# Designing a nanobody against a sensory histidine kinase

The target is a sequence from a sensory transduction histidine kinase of Rhodopirellula maiorica: MPLDDREFCEIIIDFVRRLDPQIAEMRRLVTASATNELIELAHWLKGAGGTVGYSEFTSPSSALVDAARSGSMTECEKCVDAIASIRQRLVVPVLE

The starting binder is a nanobody: EVQLVESGGGLVQAGGSLRLSCVASGIILRNHYMAWYRQPPGNERDWVATIGRRSTQYADSVKGRFTVSRDNAKNTLYLQMNSLEPEDTATYYCWDILDNIWGQGTLVTVSS

Predicted complex (target, then binder):
């Protein structure tokens, strides 16, 4: 059964609505050096982004996992900045 | 507490069919974006299908063979798998995408 344009837009809007606070949480976790929680969020973003059609989150999310595992919060911050930049450039549909 | 519980896995011969179930508690499935994923032995989890309120999407590898559906009265998500092949051997998981809730998985083994 094909996905209609309205439901696809609703899925995107709901994903973005959840993504904005999760990016803020990623920044907080970098500041707190909370490595395990950061890896969990990066895995979520990789999976959820890919599933809803935003594969551009895959590479920086994978890089964030690697950076967190190495303990480099400077690299983690760069990865979160890349994720935030992608979010900033997204074209998000508007529903009335 | 939110839980997703998969069932219906088992051993089946190539060409056969199985229907997997994912029973949800603590959420109302019709209001959530759900997916089926599978993890072949020794490999990463692969996307299989997504279902929203009205629409579905499928991975190319399962289109025409697998059907995802939902019974809102039973709060249950289904995956009907037809024309099964050995490459379909995997543990199958249901996933509440946006709430990040996974089931425990159910093993499907397809023998040649």
């Amino acid at each position: 059964m094909p996905l209609d344009d309205r439901e696809f837009c609703e899925i995107i809007i709901d994903f973005v609505r959840r993504l904005d606070p999760q990016i803020a949480e990623m920044r907080r976790l970098v500041t707190a050096s909370a490595t395990n929680e950061l890896i969990e969020l990066a895995h979520w973003l990789k999976g959820a982004g890919g599933t809803v059609g935003y594969s551009e989150f895959t590479s920086p999310s994978s890089a964030l996992v690697d950076a967190a595992r190495s303990g480099s919060m400077t690299e983690c911050e760069k990865c979160v900045d890349a994720i935030a930049s992608i979010r900033q450039r997204l074209v998000v549909p508007v529903l009335e | 507490e939110v839980q997703l519980v998969e069932s219906g896995g088992g051993l089946v011969q190539a060409g056969g069919s199985l229907r997997l179930s994912c029973v949800a508690s603590g959420i109302i499935l019709r209001n959530h974006y759900m997916a089926w994923y599978r993890q072949p032995p020794g490999n990463e989890r692969d996307w299989v299908a997504t279902i929203g309120r009205r629409s579905t999407q499928y991975a190319d590898s399962v289109k025409g063979r697998f059907t995802v559906s939902r019974d809102n009265a039973k709060n249950t998500l289904y995956l009907q798998m037809n024309s099964l092949e050995p490459e379909d051997t995997a543990t199958y998981y249901c996933w509440d995408i946006l709430d990040n809730i996974w089931g425990q998985g159910t093993l499907v083994t397809v023998s040649s």

The site is largely helical. The binder's CDR1 and CDR2 meet target E7, E10 and I11, while CDR3 reaches target D14, F15, R18, W44, G47 and A48. All structures and binding outcomes here are computed, not measured.

Numbering is sequential along each chain, with no antibody scheme. Mutations are always in the binder, and the residues they contact are the target's. Each round modifies the baseline, the best design so far, and is judged against it.

## Round 1: W95L

In CDR3, W95 rests against target W44, G47 and A48. Would you keep W95L or drop it?

Prediction: Keep it; binding improves greatly, making this the baseline. L95 only grazes T51, but the binder shifts. Its I97 gives up contacts with W44 and A48, while its W47 and T50 reach the target's N-terminus. Removing the bulky ring may allow a better overall seating.

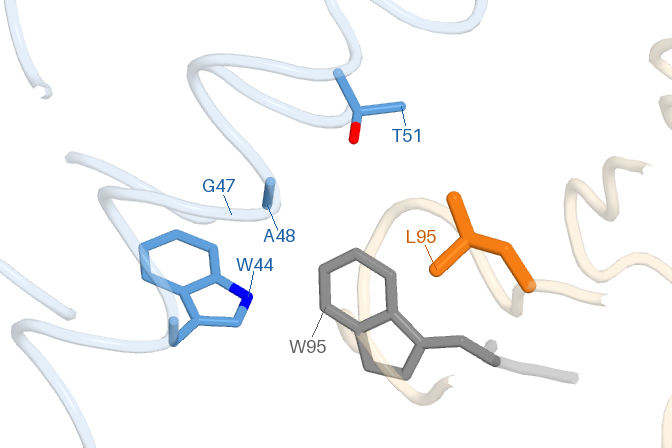
W95L with target W44, G47, A48 and T51, showing old side chains in gray, new ones in orange and target residues in blue. The close-ups each come from a single predicted structure, whose polar contacts are dashed; the text follows the consensus of the predictions, so the two can differ.

## Round 2: L95I, I97P

L95 grazes target T51, and I97 lies against M1, I11 and T51. Are L95I and I97P a help, a hindrance or neither?

Prediction: A major hindrance. No reliable binding position emerges. Proline and a side chain branched near the backbone could each distort CDR3.

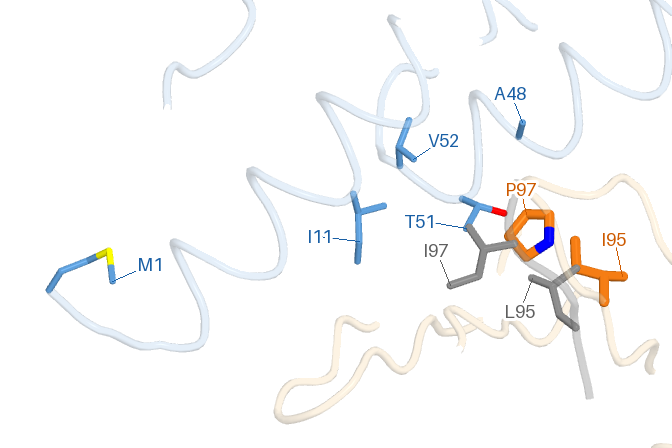
I97P and L95I with target M1, I11, A48, T51 and V52.

## Round 3: Y33H, L95N, D99W

Y33 in CDR1 touches target I11 and hydrogen-bonds to D14. L95 brushes T51, and D99 in CDR3 forms a salt bridge with R18. What do Y33H, L95N and D99W do to binding?

Prediction: It becomes much weaker. The complex has no dependable structure, and the responsible mutation cannot be singled out.

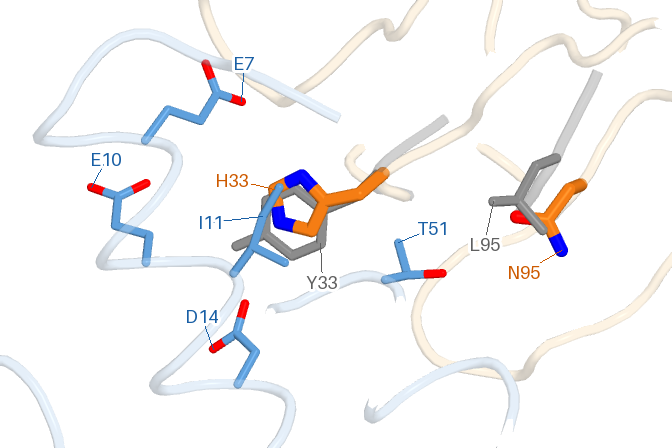
Y33H and L95N with target E7, E10, I11, D14 and T51.

## Round 4: S55R, Q57R, L98F

In CDR2, S55 skims target E7 and Q57 has no lasting contact. In CDR3, L98 sits against D14 and F15, with backbone hydrogen bonds to R18 and W44. Do S55R, Q57R and L98F make a tighter or looser binder?

Prediction: Far looser. The binder's placement becomes uncertain, so contacts offer no explanation.

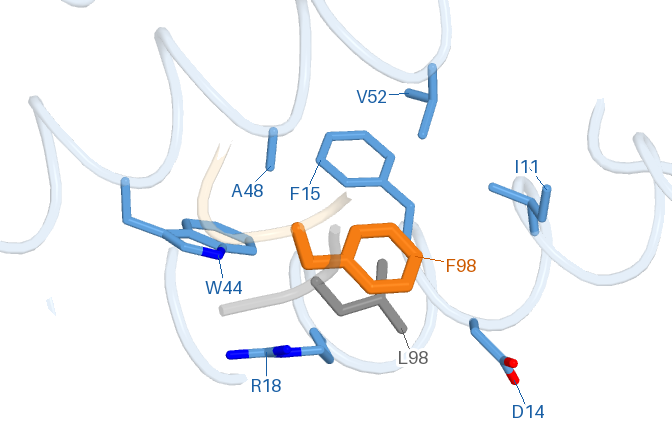
L98F with target I11, D14, F15, R18, W44, A48 and V52.

## Round 5: T50F, Q57R, D99E

T50 in CDR2 touches target M1, Q57 has no steady partner, and D99 pairs with R18. Is the T50F, Q57R, D99E variant worth keeping?

Prediction: Drop it; binding suffers badly. Yet F50 meets M1, L3, E7 and I11, R57 forms salt bridges with D4 and E7, and E99 retains R18. These favorable-looking contacts do not explain the loss.

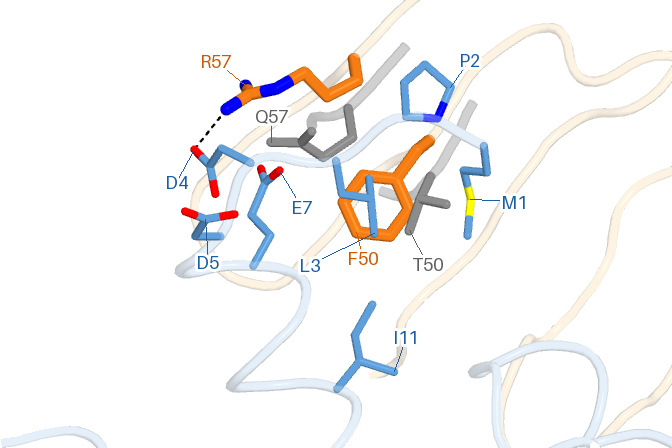
Q57R and T50F with target M1, P2, L3, D4, D5, E7 and I11.

## Round 6: L95T, D99W

L95 lies at the edge of target T51, and D99 pairs with R18. What is your verdict on L95T with D99W?

Prediction: A serious hindrance, leaving no convincing arrangement. Either the small, polar threonine or the bulky, uncharged tryptophan might be responsible.

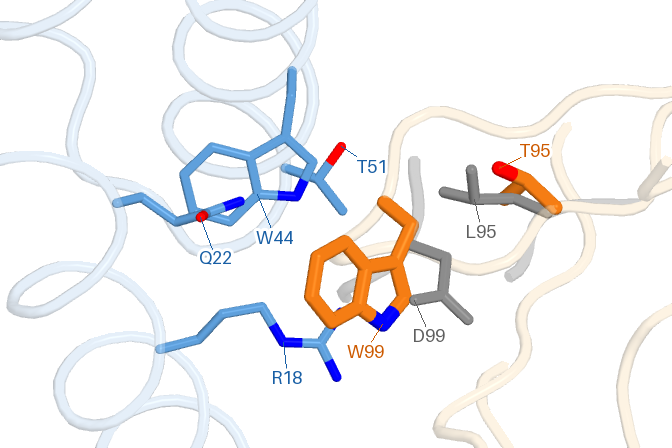
D99W and L95T, laid onto the baseline's pose, with target R18, Q22, W44 and T51.

## Round 7: Q57H, L95T, L98R

Q57 has no stable contact, L95 grazes target T51, and L98 nestles against D14 and F15. How do Q57H, L95T and L98R affect binding?

Prediction: It weakens sharply, and the binder finds no clear position. Replacing both nonpolar CDR3 leucines with polar side chains is a plausible cause.

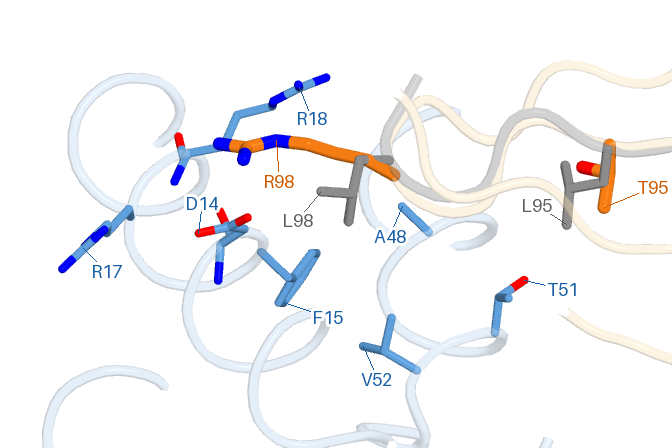
L98R and L95T, laid onto the baseline's pose, with target D14, F15, R17, R18, A48, T51 and V52.

## Round 8: Y33I

Y33 covers target I11 and hydrogen-bonds to D14. Is Y33I tighter or looser than the baseline?

Prediction: Much looser. I33 still touches I11, but the D14 bond disappears and binder T50 loses M1. Nonpolar character alone seems unable to replace the ring.

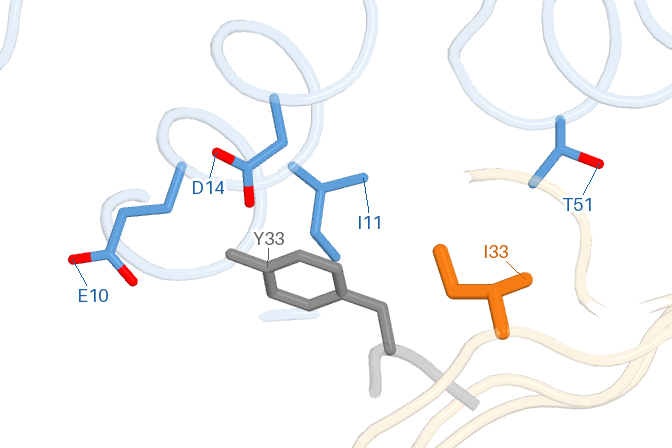
Y33I with target E10, I11, D14 and T51.

## Round 9: Y33F, D99F

Y33 contacts target I11 and D14, while D99 pairs with R18. Would you keep or drop Y33F with D99F?

Prediction: Either way; binding hardly shifts, and the baseline stays. F33 spreads across L3, E7, E10 and I11, and F99 leans on R18. This packing may offset the lost hydrogen bond and salt bridge, so neither appears indispensable.

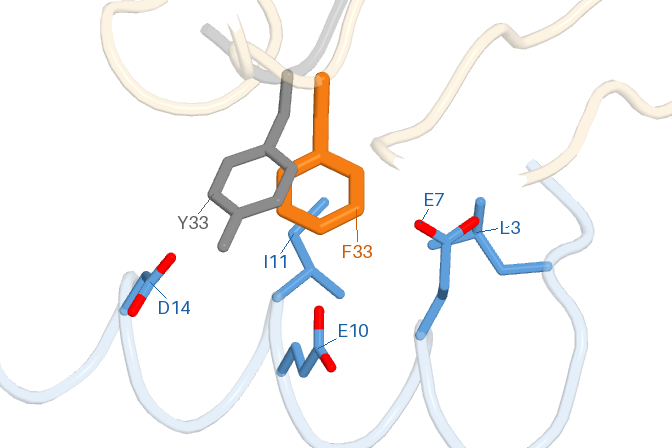
Y33F with target L3, E7, E10, I11 and D14.

## Round 10: L95V

L95 makes only glancing contact with target T51. Does L95V help, hinder or do neither?

Prediction: It hinders greatly. V95 has no steady target contact. So small a contact change hardly explains the loss; leucine's length and shape may support CDR3 itself.

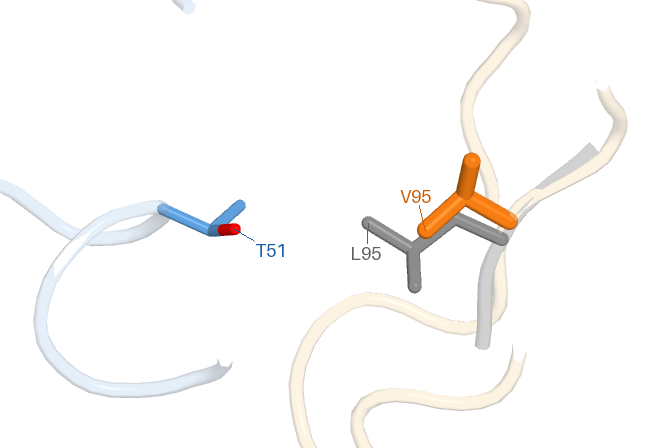
L95V with target T51.

## Round 11: Q57R, L98F, D99N

Q57 lacks a steady partner, L98 rests on target D14 and F15, and D99 pairs with R18. What follows from Q57R, L98F and D99N?

Prediction: Binding becomes much weaker. R57 meets F8, F98 trades F15 for I11 and loses its backbone bond to W44, and N99 loses R18. The binder shifts, bringing its Y37 to target G47 and T51 but pulling its W47 and T50 off the N-terminus, apparently a poor exchange.

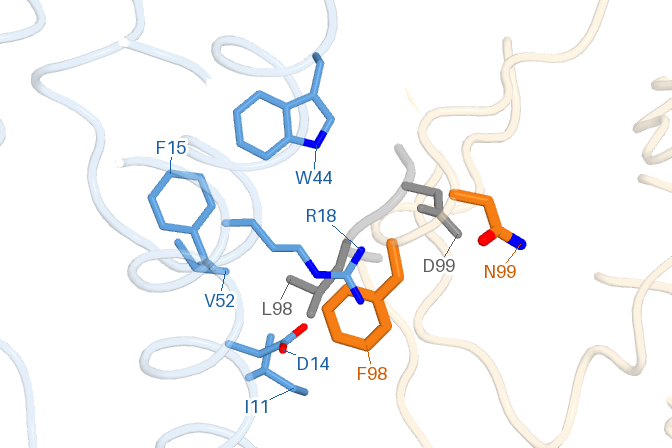
L98F and D99N with target I11, D14, F15, R18, W44 and V52.

## Round 12: S55A, D99V

S55 brushes target E7, and D99 forms the R18 salt bridge. Do S55A and D99V tighten or loosen binding?

Prediction: They loosen it. A55 settles against E7, but V99 merely skims R18 and W44, and binder L98 loses its backbone bond to R18. The weakened hold on that arginine is a likely cause.

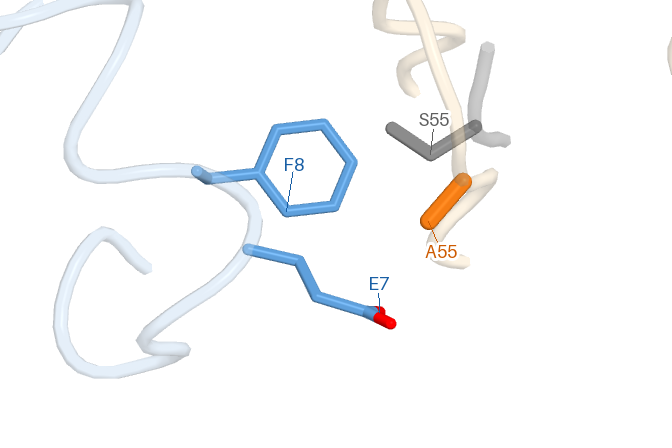
S55A with target E7 and F8.

## Round 13: Y33R, L98G, N100L

Y33 contacts target I11 and D14, L98 rests on D14 and F15, and N100 in CDR3 meets W44 and G47. Should Y33R, L98G and N100L be kept?

Prediction: Drop them; binding suffers heavily, with no trustworthy complex. Losing both the ring and the leucine probably removes too much packing surface.

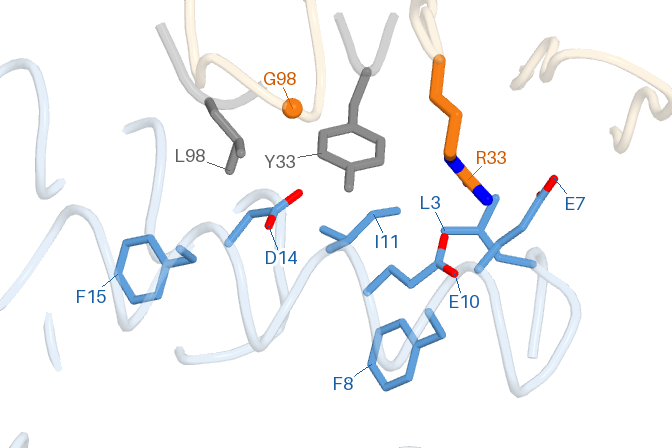
Y33R and L98G with target L3, E7, F8, E10, I11, D14 and F15.

## Round 14: Y33T

Y33 lays its ring on target I11 and offers a hydrogen bond to D14. Is Y33T a help, a hindrance or neither?

Prediction: A large hindrance. T33 keeps I11, but its hydroxyl makes no bond to D14. Like isoleucine, it probably lacks the reach and breadth of a six-membered ring.

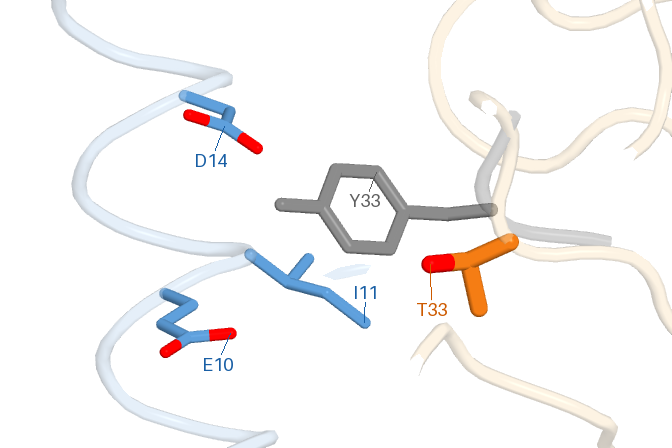
Y33T with target E10, I11 and D14.

## Round 15: S55A, Q57K

S55 lightly touches target E7, and Q57 has no regular partner. What consequence do S55A and Q57K have?

Prediction: Binding becomes stronger, and both enter the baseline. A55 still only brushes E7, while K57 lies against D5 and F8 and forms a salt bridge with D5. Binder I97 loses M1 and T51. The charge pair plausibly drives the gain, though Q57K is not tested alone.

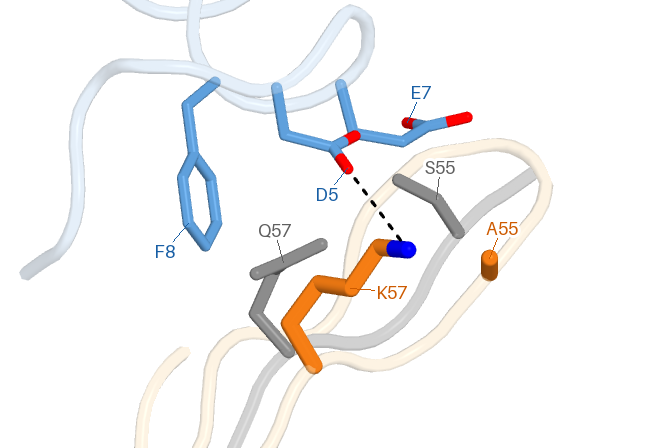
Q57K and S55A with target D5, E7 and F8.

## Round 16: T50V, A55R, Y58L

T50 now touches target M1 and F8, A55 grazes E7, and Y58 in CDR2 has no stable contact. Is the T50V, A55R, Y58L variant tighter or looser?

Prediction: Tighter, so all three join the baseline. V50 meets P2 and F8, R55 lies along E7, and L58 stays clear of the target. Binder Y33 and R53 gain packing with E10 and K57 reaches P2, while binder W47 loses F8. Valine may suit the nonpolar patch and arginine the acidic surroundings, but their contributions cannot be separated.

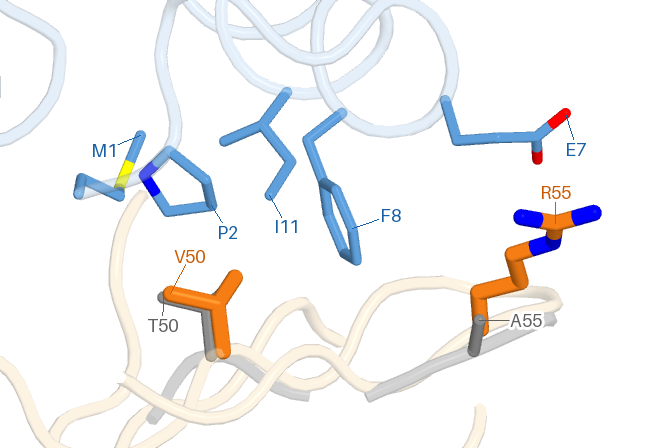
T50V and A55R with target M1, P2, E7, F8 and I11.

## Round 17: R55S, L98F

R55 lies along target E7. L98 contacts I11, D14 and F15, with backbone bonds to R18 and W44. Would you keep R55S with L98F?

Prediction: Drop it; binding falls steeply. S55 hydrogen-bonds to E7 and touches F8, and F98 adds packing with R18 but loses the W44 bond. Binder Y33 and R53 lose packing with E10, and R53 loses its D14 salt bridge. The larger ring may displace its neighbors, though R55S could also contribute.

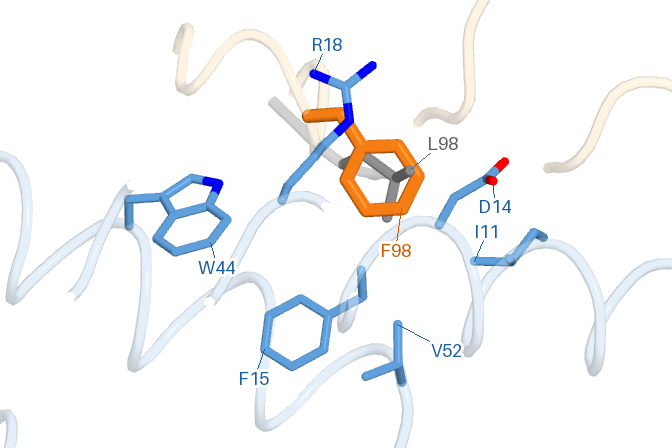
L98F with target I11, D14, F15, R18, W44 and V52.

## Round 18: L98S, D99E, N100Y

L98 covers target I11, D14 and F15, D99 pairs with R18, and N100 rests on G47 and A48. What is your verdict on L98S, D99E and N100Y?

Prediction: A major hindrance. E99 and Y100 keep their predecessors' partners, but S98 exchanges leucine's packing for a hydrogen bond to D14. Binder Y33 and R53 both lose their bonds to D14. Leaving the nonpolar patch uncovered is a likely cost.

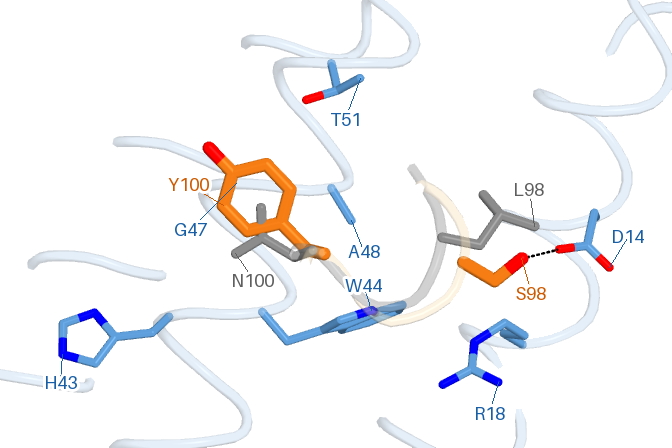
L98S and N100Y with target D14, R18, H43, W44, G47, A48 and T51.

## What this target wants from a binder

The best design comes from round 16 and carries T50V, S55R, Q57K, Y58L and W95L: EVQLVESGGGLVQAGGSLRLSCVASGIILRNHYMAWYRQPPGNERDWVAVIGRRRTKLADSVKGRFTVSRDNAKNTLYLQMNSLEPEDTATYYCLDILDNIWGQGTLVTVSS

Its interface is modelled with confidence, and it is predicted to bind far better than the starting nanobody.

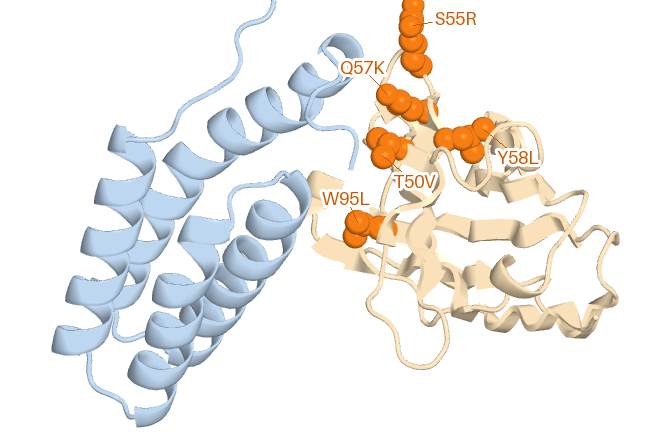
The whole final complex, with the target pale blue, the binder pale orange and side chains that differ from the start as orange spheres.

The predictions favor a nonpolar core, with binder I97 on target M1 and I11, L98 on I11 and F15, and a six-membered aromatic ring at 33 over I11. Binder W47 and V50 cover the N-terminal patch of target M1, P2 and F8, while N100 rests on target G47 and A48. Leucine is preferred at 95 despite its minimal contact.

Around that core, they favor complementary charges: binder K57 with target D5, R53 with D14, R55 near E7, and D99 with R18. Phenylalanine at 99 is tolerated alongside Y33F.

They disfavor isoleucine or threonine at 33, and valine or tryptophan at 95. Every variant carrying Q57R or replacing L98 also fares poorly, although these mutations are never tested alone.